# Reworking a Nanobody Against a DUF4936 Family Protein

The target is a DUF4936 family protein from a Betaproteobacteria bacterium, and the binder is a nanobody. Residues are numbered sequentially along each chain.

Target sequence: MEHWFVYYKLPQREALALLPRLREMIDTVATATGVRARLLRKLGNETEPTTLMETYERIDDAAAFDAALRDALARAALPAAALQARRTERFGDL

Starting binder sequence, the first baseline: EVQLVESGGGLVQAGGSLRLSCVASGITISNDLMAWYRQPPGNERDWVATIIDGRKNYADSVKGRFTVSRDNAKNTLYLQMNSLEPEDTATYYCWDYAANIWGQGTLVTVSS

The two are predicted to dock like this:
Amino acid sequence: MEHWFVYYKLPQREALALLPRLREMIDTVATATGVRARLLRKLGNETEPTTLMETYERIDDAAAFDAALRDALARAALPAAALQARRTERFGDL
Amino acid sequence: EVQLVESGGGLVQAGGSLRLSCVASGITISNDLMAWYRQPPGNERDWVATIIDGRKNYADSVKGRFTVSRDNAKNTLYLQMNSLEPEDTATYYCWDYAANIWGQGTLVTVSS
């Protein structure tokens, strides 16, 4: 199974304002695909900018998951700052 | 090398129309998630429209006036802008999800 970790840095105020939209987006993906989706914040240093992470775990069909994520992103209308910094890392089970 | 190049911007009177193009090279854009954003002078880059496959979404401020479309044969994304208003003045950028890249932008100026 695959696991995807998607992260980006935003100023804290912008990150907080975006949380409801991000929650709705990842819940839509989870409902459509059955993956475990979470939204996390990097801890430790409370410095700007804030790092947010979307986690998508237990992905059985990566192509179907990617299609569902793209569809949810199309509707989410994320700010350009979140897209410009967006990075994705894919992991497999050991 | 993957590139997006916008064109079609210019000066237009309020009430007029423009058609923007975003030509992709180094990647096939068919069925991919793509979007138009715009950056008004001195402001942040705001979402305008999204297309994925044949599905389209628009910001409320442009709904009914702007149409996003894609020509797979020309590997080109379009934004048809009708009933232009001074508030539509901005640099317009296209974005591609798969490559996570932006074009350099095309300036649209709407005069009253």

Structures and outcomes alike are computed: each change in binding reflects how a structure prediction model rates that variant's interface, and nothing here has been measured.

## Trial 1: W95I

Next to the baseline, the W95I variant is predicted to bind the target far worse. W95 sits in CDR3, where its broad aromatic side chain rests against the target's L83. Isoleucine is also hydrophobic, but it is smaller and has no ring. The model finds no reliable placement for this variant, so I95's contacts can't be read. A likely reason for the loss is that isoleucine covers less of L83. The baseline keeps W95.

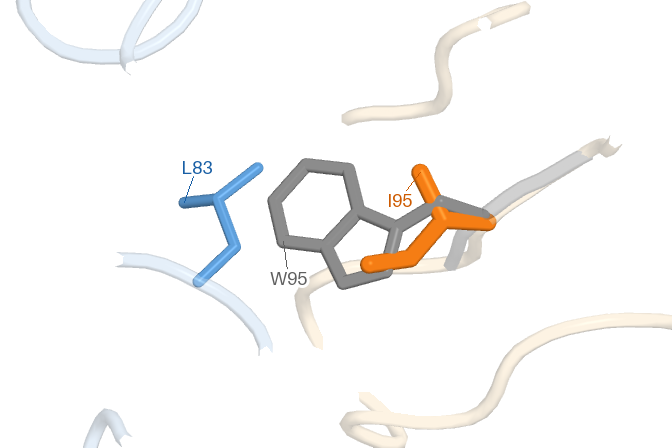
W95I beside the target's L83, with the old side chain in gray, the new one in orange and the target's residue in blue. Only one of the repeated predictions is pictured each time, with dashes for its possible hydrogen bonds; the text follows the consensus of the predictions, so the two can differ.

## Trial 2: L33P

Were the binder to take on L33P, the predicted result would be a large improvement in binding. In CDR1, L33 lies against the target's R70, L73 and A74; P33 touches D71 instead. The neighbors shift too. I52 trades R70 for R75, and Y97 gains A74 but gives up its hydrogen bond to D66. R55 loses its salt bridge with D71 and ends up near R75, a residue of like charge. On paper that is a mixed exchange, and the contacts alone don't explain so large a gain. L33P is carried forward into the new baseline.

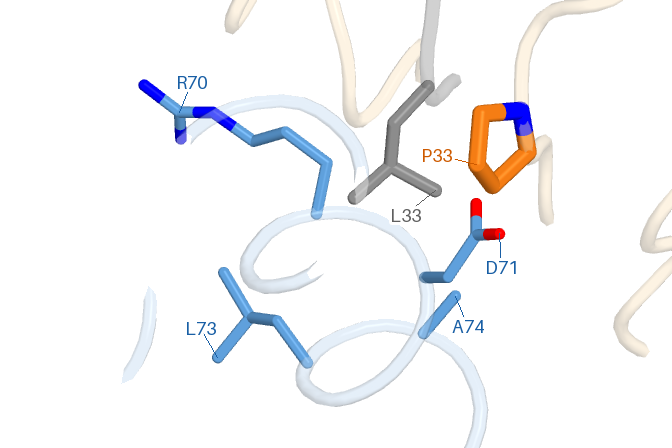
L33P with the target's R70, D71, L73 and A74.

## Trial 3: I52V

The I52V substitution is predicted to be neutral with respect to affinity for the target. I52, in CDR2, lies against the target's A74 and R75. V52 keeps R75, swaps A74 for D71, and leaves nearby T50 without its own contact to A74. Valine is only slightly smaller than isoleucine and just as nonpolar, which may be why so little changes overall. The baseline stays with I52.

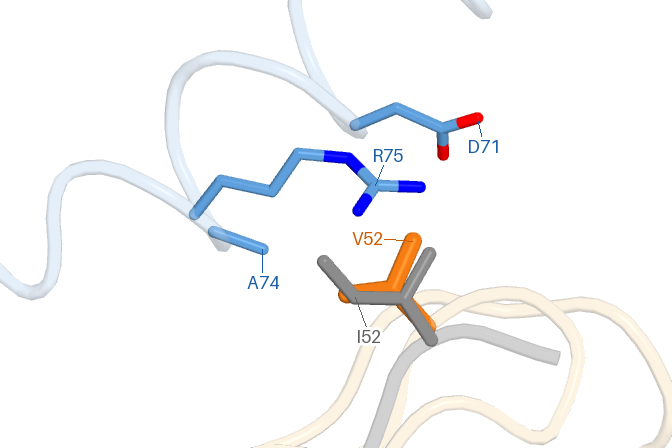
I52V with the target's D71, A74 and R75.

## Trial 4: P33N

Predicted affinity for the target after P33N: sharply reduced. The change returns to CDR1, where P33 now rests against the target's D71. Asparagine is polar and lacks proline's rigid ring. The variant's pose can't be trusted, so there are no new contacts to compare. Losing the ring is one possible reason for the drop, but the contacts don't settle it. P33 stays in the baseline.

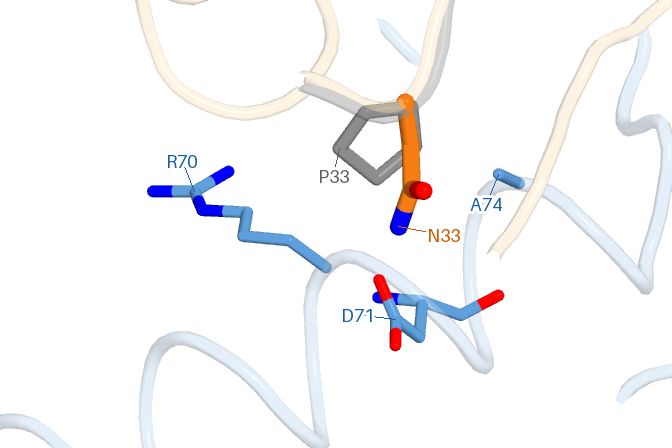
P33N, laid onto the earlier pose, with the target's R70, D71 and A74.

## Trial 5: T50I, Y97V and N100E

Together, T50I, Y97V and N100E seem to diminish affinity, and the predicted loss is large. In the baseline, T50 in CDR2 touches the target's A74. In CDR3, Y97 covers L73, A74 and L83, while N100 hydrogen-bonds to R70. The variant has no dependable pose. Valine is smaller than tyrosine and has no aromatic ring, so poorer cover over that nonpolar patch may contribute. With three changes made at once, though, the loss can't be assigned to any one of them. None is kept.

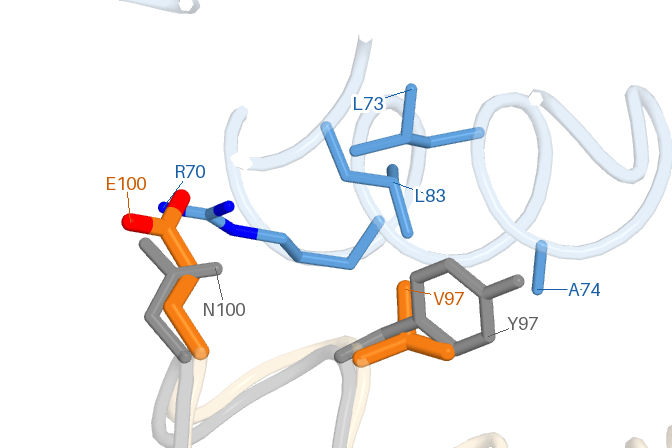
Y97V and N100E, laid onto the earlier pose, with the target's R70, L73, A74 and L83.

## Trial 6: I52L, Y97K and N100Y

Carrying I52L, Y97K and N100Y, the binder is predicted to form an interaction with the target that is far weaker than the baseline's. I52 starts against the target's A74 and R75, Y97 against L73, A74 and L83, and N100 in its hydrogen bond to R70. Again the model settles on no clear pose. Y97K puts a positive charge where an aromatic ring met mostly nonpolar residues, with R70 close by, and this is a plausible source of trouble. The trial doesn't separate it from the other two changes, and the baseline is unchanged.

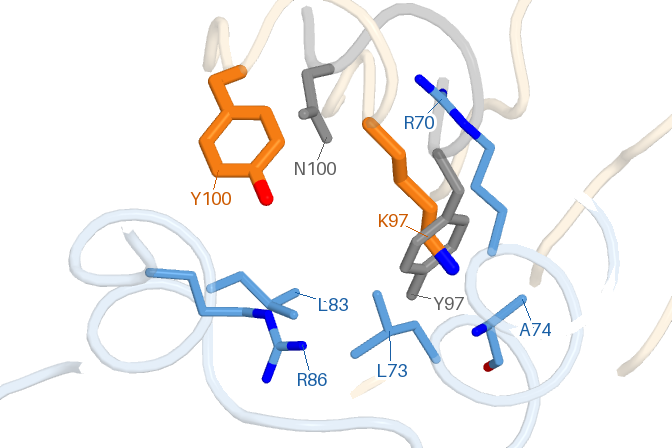
Y97K and N100Y with the target's R70, L73, A74, L83 and R86.

## Trial 7: P33E, W95K and A98N

Next to the baseline, the variant with P33E, W95K and A98N is predicted to bind the target far worse. P33 begins against the target's D71 and W95 against L83, while A98, in CDR3, makes only marginal contact with R70. No trustworthy pose emerges. Two of the changes look unfavorable on simple grounds: P33E brings a negative charge towards D71, which is also negative, and W95K replaces an aromatic ring with a charged chain beside a leucine. How much each contributes is unknown. All three are dropped.

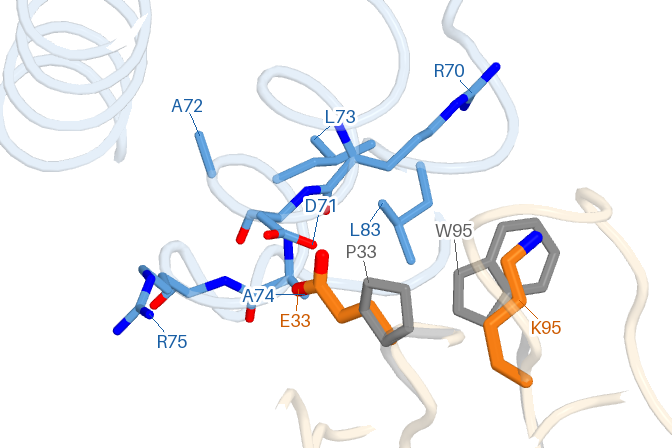
P33E and W95K, laid onto the earlier pose, with the target's R70, D71, A72, L73, A74, R75 and L83.

## Trial 8: P33V, I52G and A98P

Were the binder to take on P33V, I52G and A98P, the predicted result would be a large loss of binding. This time the binder moves on the target. V33 and G52 hold no lasting contact, where P33 had touched D71 and I52 had touched A74 and R75. The backbone of P98 gains a hydrogen bond to the target's R23, but Y97 loses A74 and L83, and R45 loses its backbone-to-backbone hydrogen bond with A80. Glycine has no side chain to replace what I52 offered, which may be part of the reason. The trial can't isolate it, and the baseline stands.

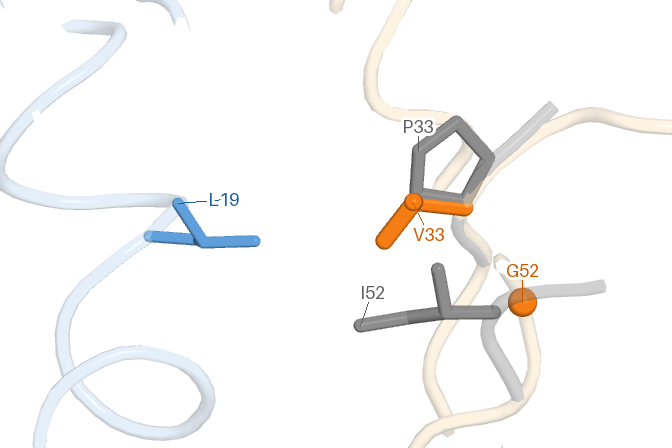
P33V and I52G near the target's L19, with the old binder laid onto the new pose.

## Trial 9: P33L, I52V and Y97S

The combined P33L, I52V and Y97S substitution is predicted to reduce affinity for the target by a large margin. The baseline contacts at stake are P33 with the target's D71, I52 with A74 and R75, and Y97 with L73, A74 and L83. The variant's own contacts can't be read with confidence. Earlier trials help here: I52V alone was neutral, while P33L simply undoes the change from Trial 2. Y97S also swaps a large aromatic side chain for a small polar one, but its share remains unknown. Nothing is carried forward.

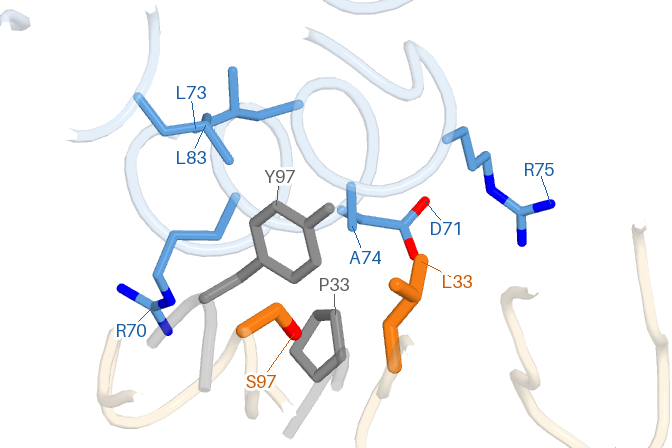
P33L and Y97S with the target's R70, D71, L73, A74, R75 and L83.

## Trial 10: R55D

Predicted affinity for the target after R55D: improved. In the baseline, R55 in CDR2 sits close to the target's R75, positive beside positive. D55 is negative and forms a salt bridge with R75. Replacing a like-charge pairing with an opposite-charge one is a natural explanation for the gain. R55D joins the baseline.

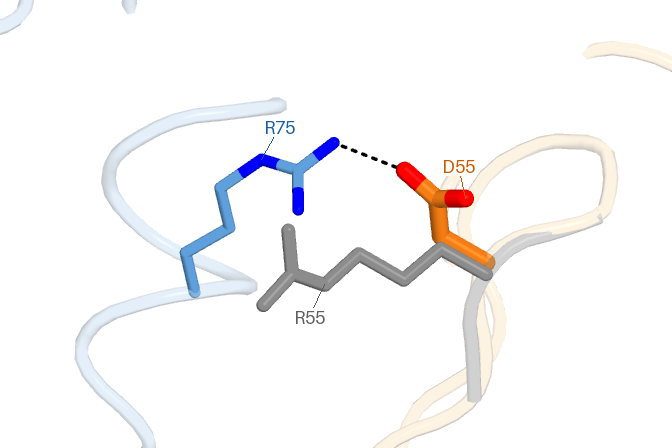
R55D with the target's R75.

## Trial 11: I52V, D53G and N57M

Together, I52V, D53G and N57M seem to enhance affinity, by prediction. All three sit in CDR2. V52 keeps the target's A74 and R75 and adds D71. Residue 53 has no lasting contact before or after. N57 only grazes R75, whereas M57 lies firmly against it. Methionine's longer, nonpolar side chain may cover more of R75 than asparagine does. Still, the three changes came together, so the credit is shared. All three enter the baseline.

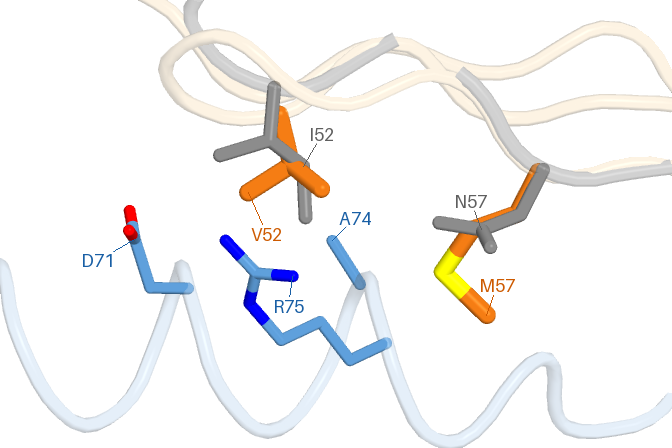
I52V and N57M with the target's D71, A74 and R75.

## Trial 12: D55K, M57R and Y97E

Carrying D55K, M57R and Y97E, the binder is predicted to form an interaction with the target that is far weaker than the baseline's. D55 had its salt bridge with the target's R75, and M57 lay against the same arginine. Y97 covered L73, A74 and L83, with its backbone hydrogen-bonded to R70. No clear pose replaces this arrangement. K55 and R57 would both bring positive charge towards R75, so repulsion is a reasonable suspect, though Y97E may matter as well. The baseline is kept.

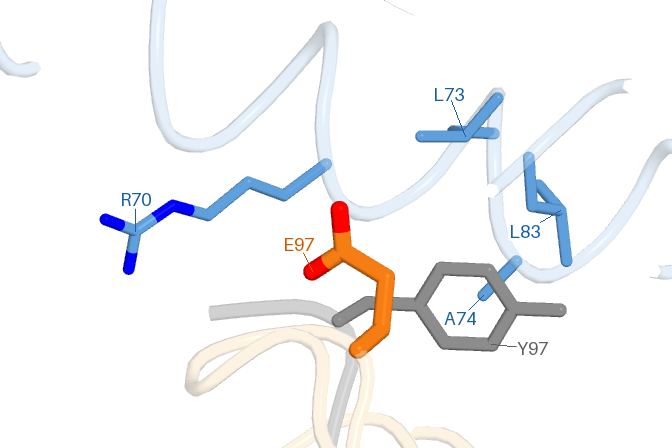
Y97E with the target's R70, L73, A74 and L83.

## Trial 13: P33L

Next to the baseline, the P33L variant is predicted to bind the target worse. This is a single change in CDR1, tested alongside the newer CDR2 residues. P33 touches the target's D71; L33 is found against L19, because the whole binder takes up a different pose. Leucine is bulkier than proline and more flexible, which may favor the move, but the contacts don't show why. P33 remains.

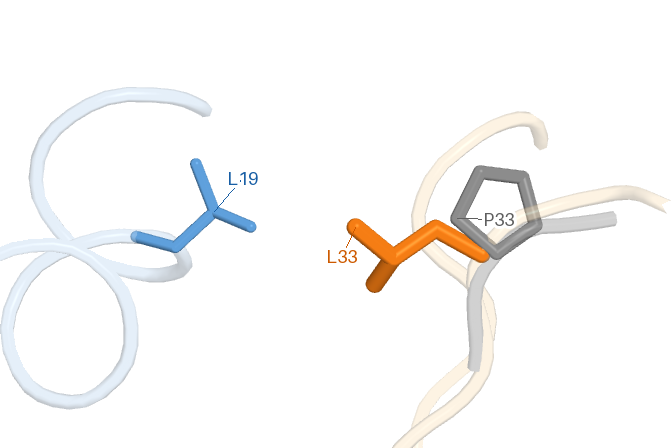
P33L near the target's L19, with the old binder laid onto the new pose.

## Trial 14: T50V, V52I and Y97R

Were the binder to take on T50V, V52I and Y97R, the predicted result would be a large loss of binding. T50 touches the target's A74, V52 touches D71, A74 and R75, and Y97 covers L73, A74 and L83 while its backbone bonds to R70. The variant's pose is too uncertain to interpret. Y97R would place a positive charge near R70 and remove the aromatic ring, a likely contributor that this trial can't single out. The baseline doesn't change.

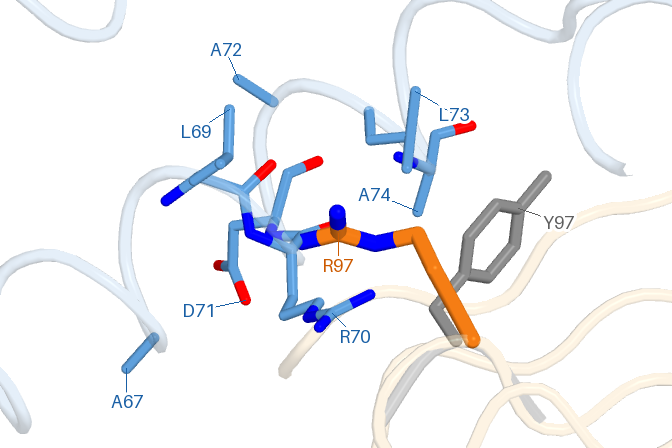
Y97R, laid onto the earlier pose, with the target's A67, L69, R70, D71, A72, L73 and A74.

## Trial 15: M57E

The M57E substitution is predicted to reduce affinity for the target by a large margin. M57, in CDR2, lies against the target's R75. Glutamate's negative charge might seem a good match for that arginine, yet the model finds no reliable pose. D55 already pairs with R75, so a second negative charge may add less than the lost nonpolar contact was worth. That is only an inference, and M57 stays.

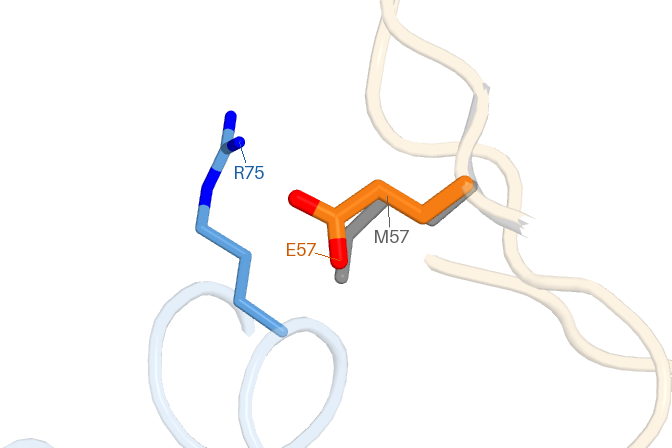
M57E, laid onto the earlier pose, with the target's R75.

## Trial 16: D55E

Predicted affinity for the target after D55E: unchanged. D55 forms a salt bridge with the target's R75, and E55 forms one too. Glutamate is slightly longer but carries the same charge, which fits the even result. The baseline keeps D55.

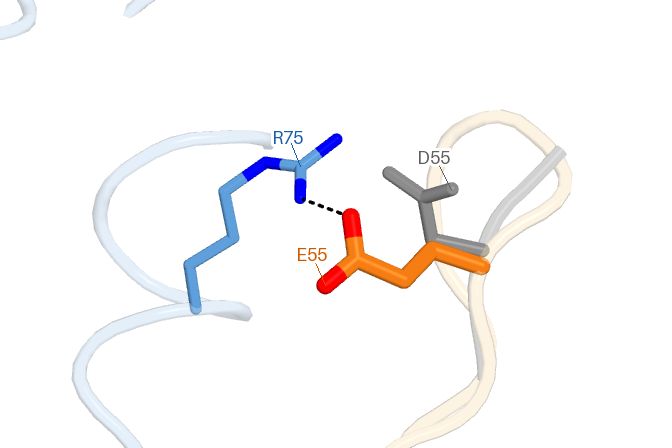
D55E with the target's R75.

## The best design

The best design is the baseline from Trial 11, which carries L33P, R55D, I52V, D53G and N57M. It is predicted to bind far better than the starting nanobody.

Final binder sequence: EVQLVESGGGLVQAGGSLRLSCVASGITISNDPMAWYRQPPGNERDWVATIVGGDKMYADSVKGRFTVSRDNAKNTLYLQMNSLEPEDTATYYCWDYAANIWGQGTLVTVSS

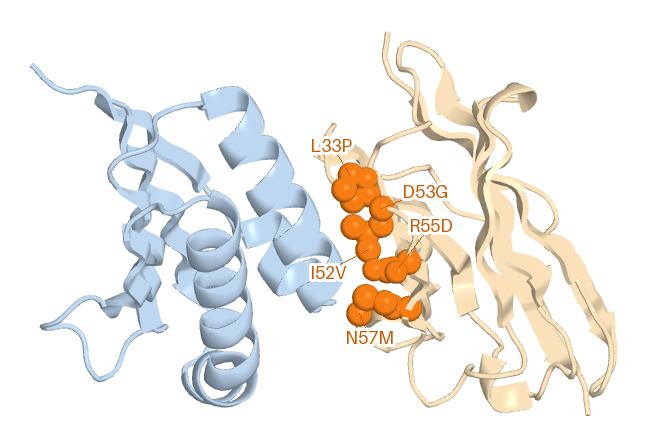
The whole final complex, with the target in pale blue, the binder in pale orange and the side chains that differ from the start as orange spheres.

## What this target wants from a binder

The predictions favor a largely nonpolar surface over the target's L73, A74 and L83, with well-placed charge at its edge. In CDR3, W95 meets L83, and both replacements, isoleucine and lysine, came with large predicted losses, though only isoleucine was tried alone. Y97 covers the whole patch. Every variant that replaced it fared far worse, but always alongside other changes, so keeping a large aromatic there is a sensible precaution rather than a proven need.

At position 33, proline is favored. Asparagine and leucine each did worse alone, and glutamate and valine did worse in combinations. The contacts don't say why.

In CDR2, position 52 suits a medium-sized nonpolar side chain, with valine and isoleucine close to interchangeable when tested singly. Position 55 wants a negative charge facing R75, and aspartate and glutamate serve equally. Position 57 appears to suit methionine; glutamate there is predicted to be costly. Positive charge facing R75 is best avoided.

T50 and N100 also touch the target, but they were changed only in groups, so their importance is open. The framework residues Y37, R45, W47 and W102 line the region from A77 to Q84 and were never varied. Leaving them alone is the cautious choice.